Student: The target is a DinB-like domain-containing protein from Bacteroidota: MSSVRTNVDSIKNILLRDLDHLEKEIVNYQKEEDIWLIAQDIKNTAGHLTLHICGNLQHFLGSIIGKDGYVRQREEEFGCQPISSDMLLVEIQSTKSAIKHALEKISDEDLETIYPLEVFGKPMTFSYFLIHLTGHLMYHLGQINYHRRLLAS

The starting minibinder is: MTELEELLERVAAAARRWRKKNRAIGAFLAKQFRRLQKRIKGEPTEETIISDEEVARLRAYVAELEAQ

Structure prediction before any mutation:
Amino acid sequence: MSSVRTNVDSIKNILLRDLDHLEKEIVNYQKEEDIWLIAQDIKNTAGHLTLHICGNLQHFLGSIIGKDGYVRQREEEFGCQPISSDMLLVEIQSTKSAIKHALEKISDEDLETIYPLEVFGKPMTFSYFLIHLTGHLMYHLGQINYHRRLLAS
Amino acid sequence: MTELEELLERVAAAARRWRKKNRAIGAFLAKQFRRLQKRIKGEPTEETIISDEEVARLRAYVAELEAQ
Repeated sequence: MSSVRTNVDSIKNILLRDLDHLEKEIVNYQKEEDIWLIAQDIKNTAGHLTLHICGNLQHFLGSIIGKDGYVRQREEEFGCQPISSDMLLVEIQSTKSAIKHALEKISDEDLETIYPLEVFGKPMTFSYFLIHLTGHLMYHLGQINYHRRLLAS
Repeated sequence: MTELEELLERVAAAARRWRKKNRAIGAFLAKQFRRLQKRIKGEPTEETIISDEEVARLRAYVAELEAQ
């Protein structure tokens, strides 16, 4: 290890790692249509969760921090008609690019400052919210992994 | 960033834009995105690897779409 990684760099790498895992989950579905299947008592398909992960990160990192012009369509994240797995991979790649662009603009000193939006109804630091975003991605990635495994036969 | 990686990002952006304007164009671009991604990553594939000639044609096509 040539140097201690910054906290921003660590957060970025965790997000990118888990988006790589998400790509693997999507390509590992035995049947592409299962990505969009409601099974058991679940509320959301893996396809919708993938779009939600991507929209969430592109909004809070790409648009808010990176100023990249992304306009979130949250209702479509959970309501759109199925799209191809190729198109889901396109969305994931765009999300990875947005994260890289956004997080190169901030430093560890910025982590102690207040995030520009009151997402949860009160002020919170960049540190708190970025850690929340890693957890949000991991949570839904876990849901997608179990969805895929339960549908595999 | 390599020329192929730059093209990959441009193809992704075009696929997202054109999905809303013309689903067939968006679908074609998403498929080319995956082929290009596999070549860049060196992943095993049973599909024919996208050739240099196809990459050049894809680059020209994407540039045409970007001008619209």

Tutor: Every structure and binding verdict here comes from computation rather than experiment.

Student: How does the first trial, p.Arg16Lys with p.Arg34Glu in the binder, change affinity?

Tutor: It is predicted to lower it sharply, with no reliable pose. In the baseline, Arg16 on helix 1 hydrogen-bonds to target Gln58 and Ser94 and forms a salt bridge with Glu91, while Arg34 on helix 2 rests against target Leu89. Lysine may not reproduce that network, but the charge reversal could also be responsible.

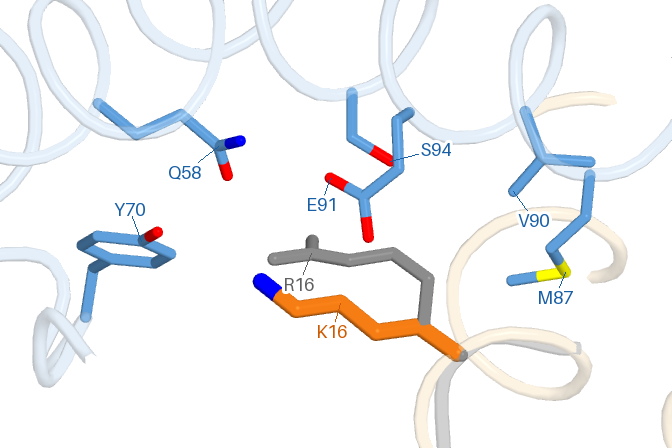
p.Arg16Lys overlaid on the baseline pose near target Gln58, Glu91 and Ser94, with the old side chain gray, the new orange and target residues blue. Here and below, any dashes link polar atoms that lie close in one sampled model; the text counts only contacts that most of the models share.

Student: Rank p.Gln37Lys against the baseline: which binds more strongly?

Tutor: The baseline, by prediction. Gln37 on helix 2 only grazes target Glu23, Leu89 and Gln93, and these light contacts don't explain why the variant has no dependable pose.

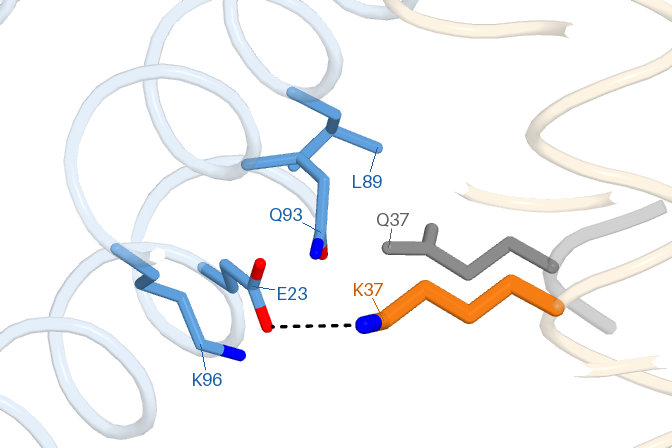
p.Gln37Lys near target Glu23, Leu89, Gln93 and Lys96.

Student: Would p.Ala12Val make a stronger or weaker candidate?

Tutor: Much stronger in the model, and it becomes the baseline. Alanine on helix 1 hardly reaches target Val90 and Ser94. Valine packs against both and Gln93, probably filling a gap, and binder Leu8 now meets that glutamine too.

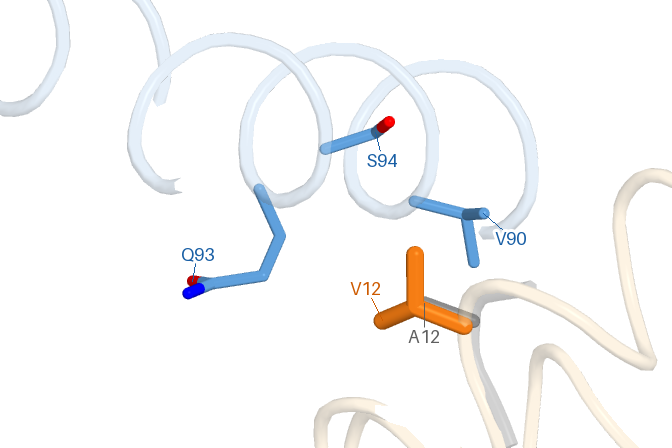
p.Ala12Val beside target Val90, Gln93 and Ser94.

Student: What does p.Ala30Arg do to affinity?

Tutor: Predicted affinity falls steeply. Ala30 on helix 2 sits against target Asp86 and Met87. Arginine gives no convincing pose, suggesting that its bulk outweighs any attraction to the aspartate.

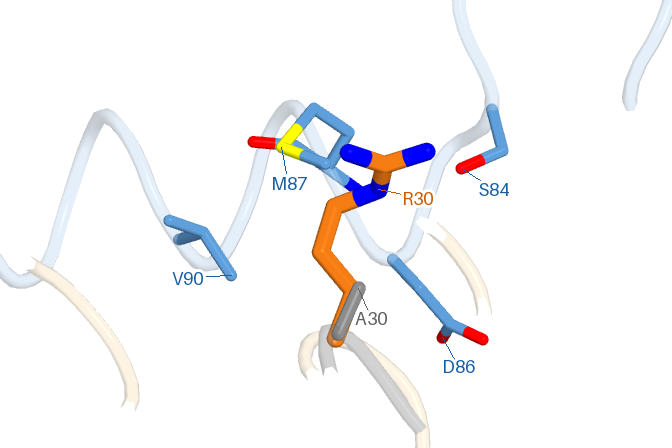
p.Ala30Arg overlaid on the baseline pose near target Asp86 and Met87.

Student: Which binds more strongly, p.Phe33Asn or the baseline?

Tutor: The baseline, by a wide computed margin. Phe33 on helix 2 covers target Leu89, Val90 and Gln93. Small, polar asparagine presumably suits this largely hydrophobic patch poorly, and the variant cannot be placed with confidence.

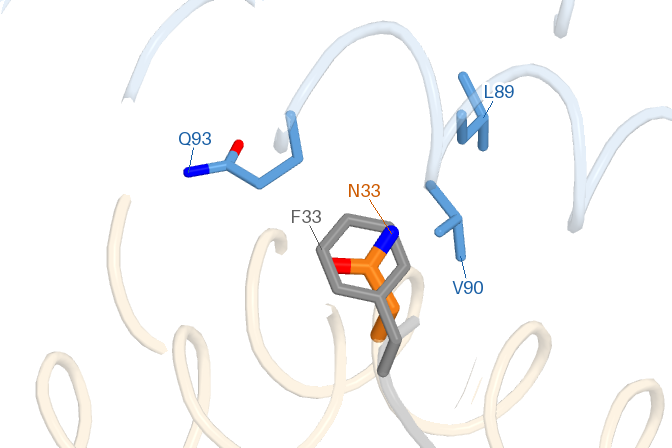
p.Phe33Asn beside target Leu89, Val90 and Gln93.

Student: Would p.Leu8Arg be stronger or weaker?

Tutor: Neither; it is predicted to be about equivalent, so the baseline stays. Either side chain on helix 1 leans on target Gln93. Binder Glu9 and Gln37 gain hydrogen bonds to that residue, and Arg34 a salt bridge to target Asp86, without evident benefit.

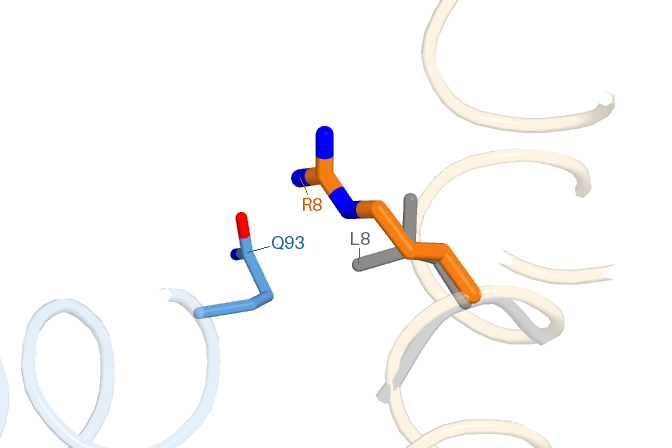
p.Leu8Arg beside target Gln93.

Student: How does p.Ala30Val change affinity?

Tutor: It is expected to lower it. Valine keeps target Asp86 but trades Met87 for Val90. Despite new contacts elsewhere, binder Ala15 loses target Val90, and Arg16 loses its hydrogen bond to target Ser94 and its packing on Glu91. The extra bulk may shift helix 1.

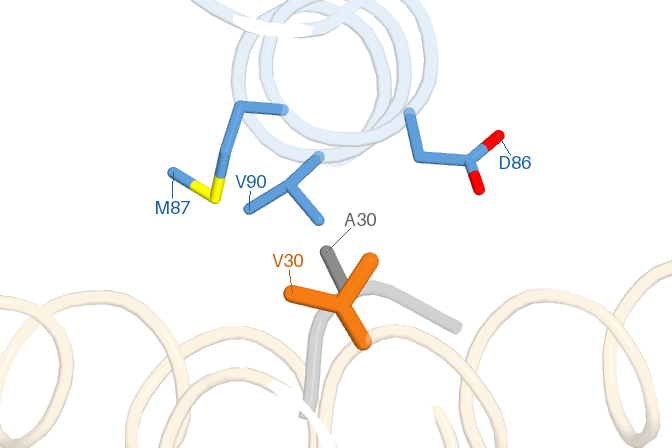
p.Ala30Val beside target Asp86, Met87 and Val90.

Student: How does p.Arg16His with p.Gln37Tyr rank against the baseline?

Tutor: Far below it in predicted binding. His16 keeps the hydrogen bond to target Ser94 but loses the one to Gln58 and the Glu91 salt bridge, and other helix 1 packing thins. Tyr37 gains hydrogen bonds to target Glu23 and Lys96. Shorter, mostly neutral histidine may be costly, but neither substitution is isolated.

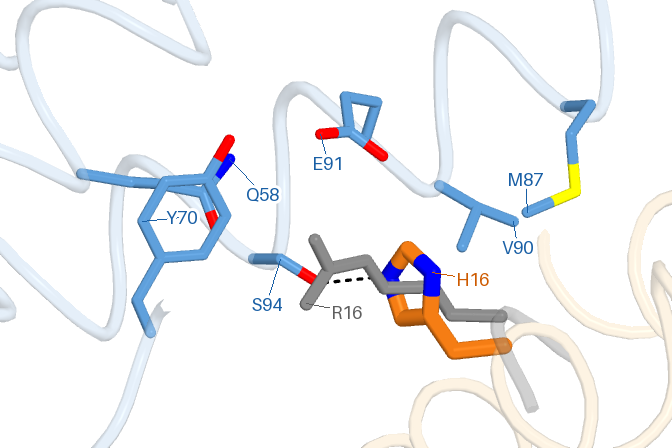
p.Arg16His near target Gln58, Met87, Glu91 and Ser94.

Student: Is p.Glu9Thr with p.Phe33Val a stronger or weaker candidate?

Tutor: Much weaker, the prediction says, with no trustworthy pose. Binder Glu9 hydrogen-bonds to target Ser97 in the baseline, and Phe33 spans the patch around target Val90. Both replacements are shorter, so either could fall out of reach.

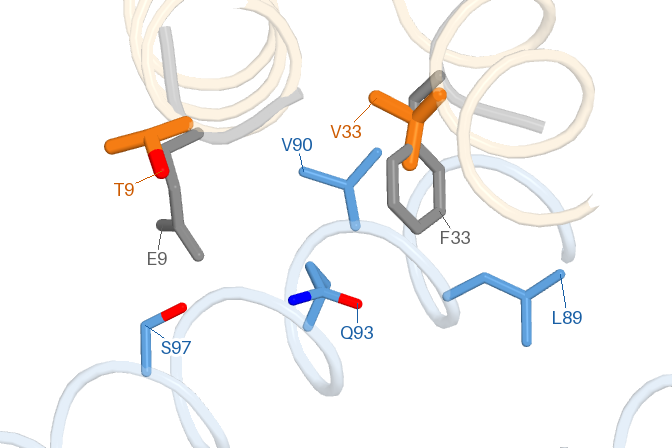
p.Phe33Val and p.Glu9Thr with target Leu89, Val90, Gln93 and Ser97.

Student: What happens to affinity with p.Ala30Leu?

Tutor: Modelled affinity drops greatly. Leucine still touches target Asp86 and Met87, but binder Ala15 loses target Val90, and Arg16 loses its hydrogen bond to target Gln58 and its packing on Glu91. A larger residue here seems to pry helix 1 out of position.

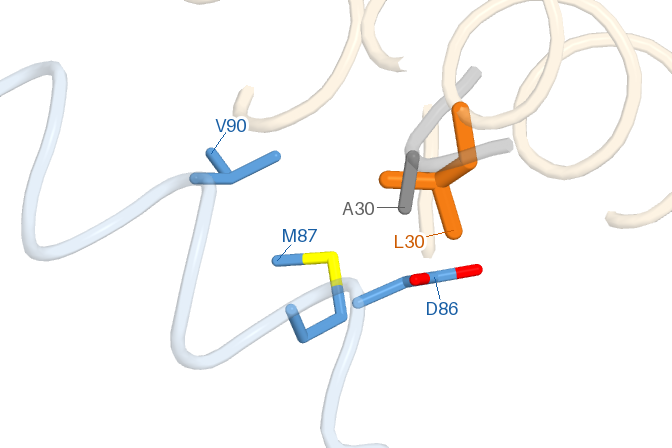
p.Ala30Leu beside target Asp86, Met87 and Val90.

Student: Between p.Leu8Tyr and the baseline, which binds more strongly?

Tutor: The baseline is predicted to. Tyrosine keeps leucine's contact with target Gln93 and adds a hydrogen bond to it, while binder Arg34 pairs with target Asp86. These gains leave the decline unexplained.

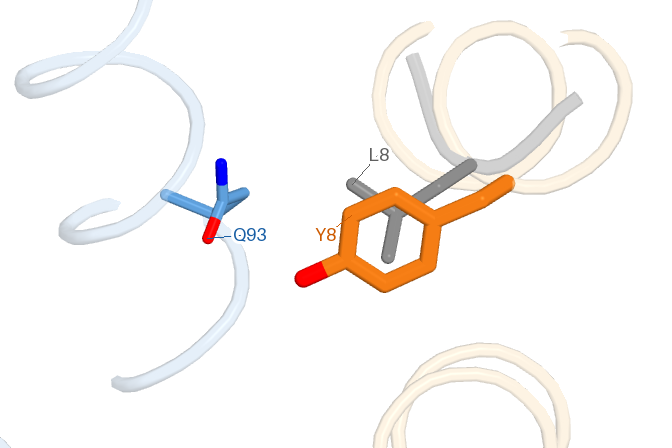
p.Leu8Tyr beside target Gln93.

Student: Would p.Ala30Tyr bind more strongly or more weakly?

Tutor: Far more weakly, by computation, and no clear pose emerges. The space against target Asp86 and Met87 apparently holds alanine's methyl group but not an aromatic ring.

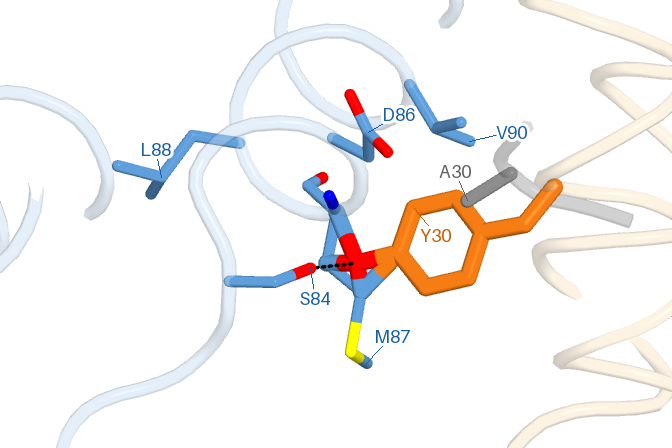
p.Ala30Tyr near target Ser84, Asp86, Met87 and Val90.

Student: How does p.Ala27Asp change affinity?

Tutor: It raises predicted affinity greatly and joins the baseline. Ala27 on helix 2 has no steady partner, whereas aspartate hydrogen-bonds to Ser84 in a target loop. Binder Arg23 also gains a hydrogen bond to the backbone of target Pro82. The carboxylate, a good acceptor, plausibly anchors this end of the helix.

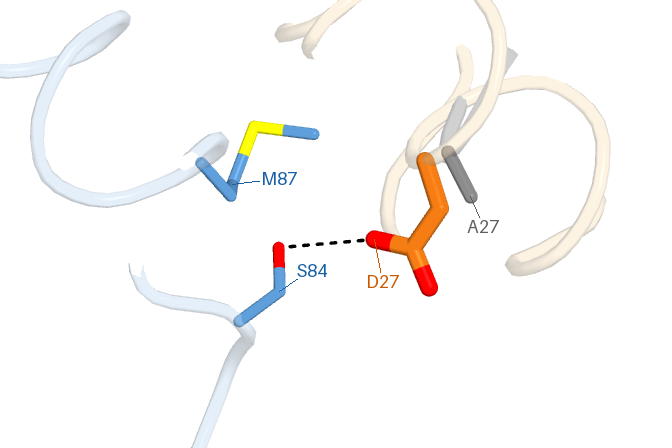
p.Ala27Asp beside target Ser84 and Met87.

Student: Rank p.Arg16Tyr against the baseline: which is stronger?

Tutor: Neither; they look about equal in the model, so Arg16 stays. Tyrosine keeps the hydrogen bond to target Gln58 and the packing on Val90, Glu91 and Ser94. That may suffice, although the salt bridge, the serine hydrogen bond and some other helix 1 packing disappear.

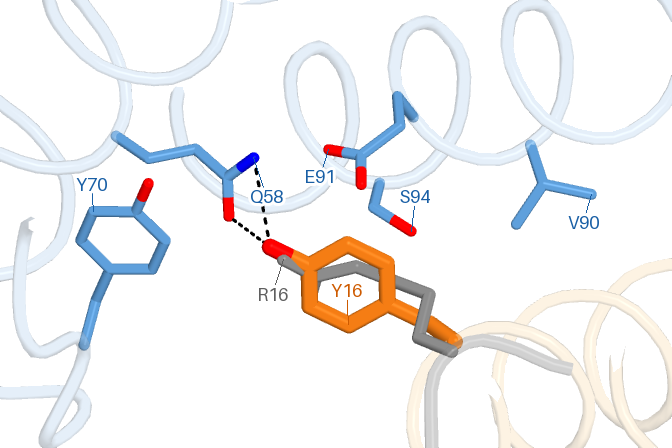
p.Arg16Tyr near target Gln58, Val90, Glu91 and Ser94.

Student: Would p.Gly26Leu with p.Gln37Arg be a stronger or weaker candidate?

Tutor: Much weaker as modelled, with no settled pose. In the baseline, Gly26 just brushes target Met87, and Gln37 skims target Glu23 and Gln93. Leucine may crowd the methionine, or positive charge may be unwelcome at position 37; this trial cannot separate them.

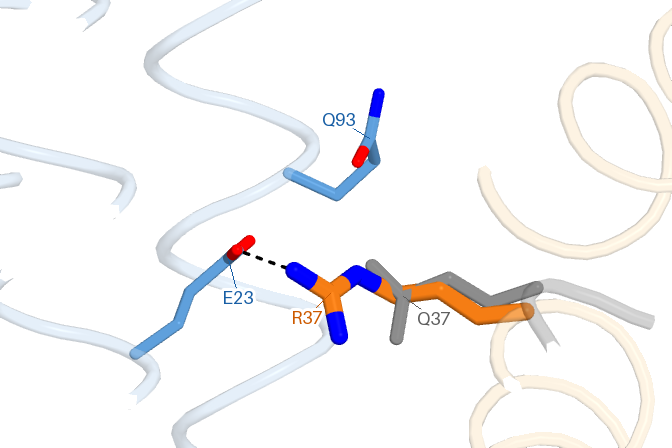
p.Gln37Arg near target Glu23 and Gln93.

Student: What does p.Leu8Met with p.Arg34Val do to affinity?

Tutor: The pair is predicted to raise it, and both carry forward. Met8 touches target Gln93 more lightly than leucine does, and Val34 keeps arginine's contact with target Asp86 but loses Leu89. The contacts don't account for the gain, and neither substitution can take sole credit.

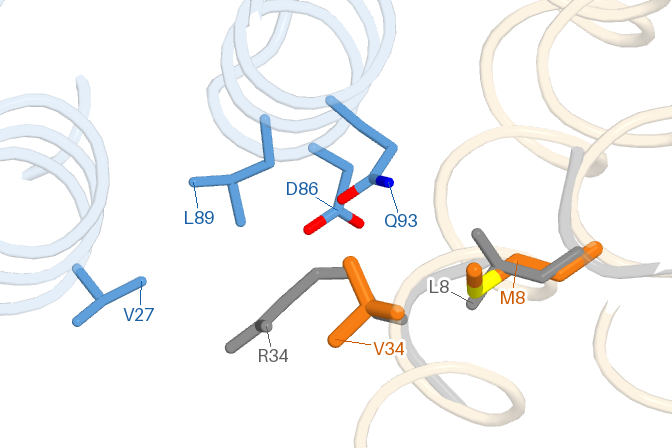
p.Arg34Val and p.Leu8Met with target Asp86, Leu89 and Gln93.

Student: Which binds more strongly, p.Phe33Thr or the baseline?

Tutor: The prediction heavily favors the baseline. Threonine holds target Val90 but gives up Leu89 and Gln93. Binder Val34 and Met8 pick those up, yet Arg16, Arg19 and Arg23 each lose a polar interaction with the target. The ring may therefore steady the wider interface.

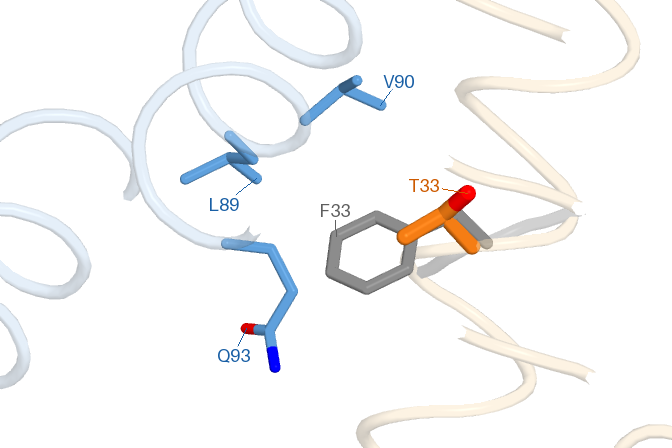
p.Phe33Thr beside target Leu89, Val90 and Gln93.

Student: Would p.Ala15Lys with p.Asp27Phe be stronger or weaker?

Tutor: It is expected to be far weaker, and its pose is uncertain. Lysine may crowd the spot where Ala15 on helix 1 meets target Met87 and Val90, while phenylalanine cannot make aspartate's hydrogen bond to target Ser84. Either or both could matter.

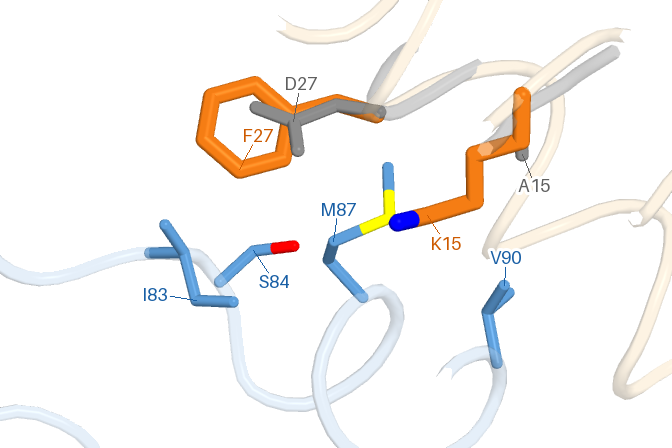
p.Ala15Lys and p.Asp27Phe overlaid on the baseline pose near target Ile83, Ser84, Met87 and Val90.

Student: Which design ranks best overall?

Tutor: The one carrying p.Leu8Met, p.Ala12Val, p.Ala27Asp and p.Arg34Val, which has a confidently modelled interface and far better predicted binding than the start: MTELEELMERVVAAARRWRKKNRAIGDFLAKQFVRLQKRIKGEPTEETIISDEEVARLRAYVAELEAQ

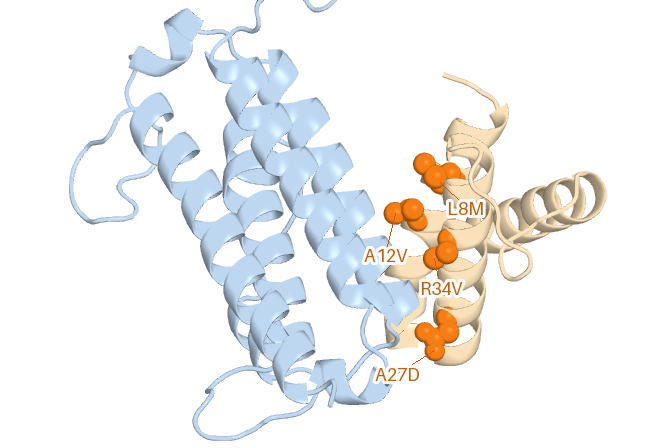
The final complex, with the target pale blue, the binder pale orange and side chains that differ from the start as orange spheres.

Student: What does this target want from a binder?

Tutor: The predictions favor closely fitted nonpolar side chains along the target helix from Asp86 to Ser94: valine at binder position 12, phenylalanine at 33, and alanine at 30 and perhaps 15. Around these, they favor aspartate at 27 for target Ser84, and a long hydrogen-bonding residue at 16, arginine or tyrosine, that reaches target Gln58. Binder Met8 and Val34 are supported only as a pair.

They argue against enlarging position 30, shrinking 33, or placing lysine at 37 or tyrosine at 8. Extra hydrogen bonds and salt bridges alone do not guarantee better predicted binding.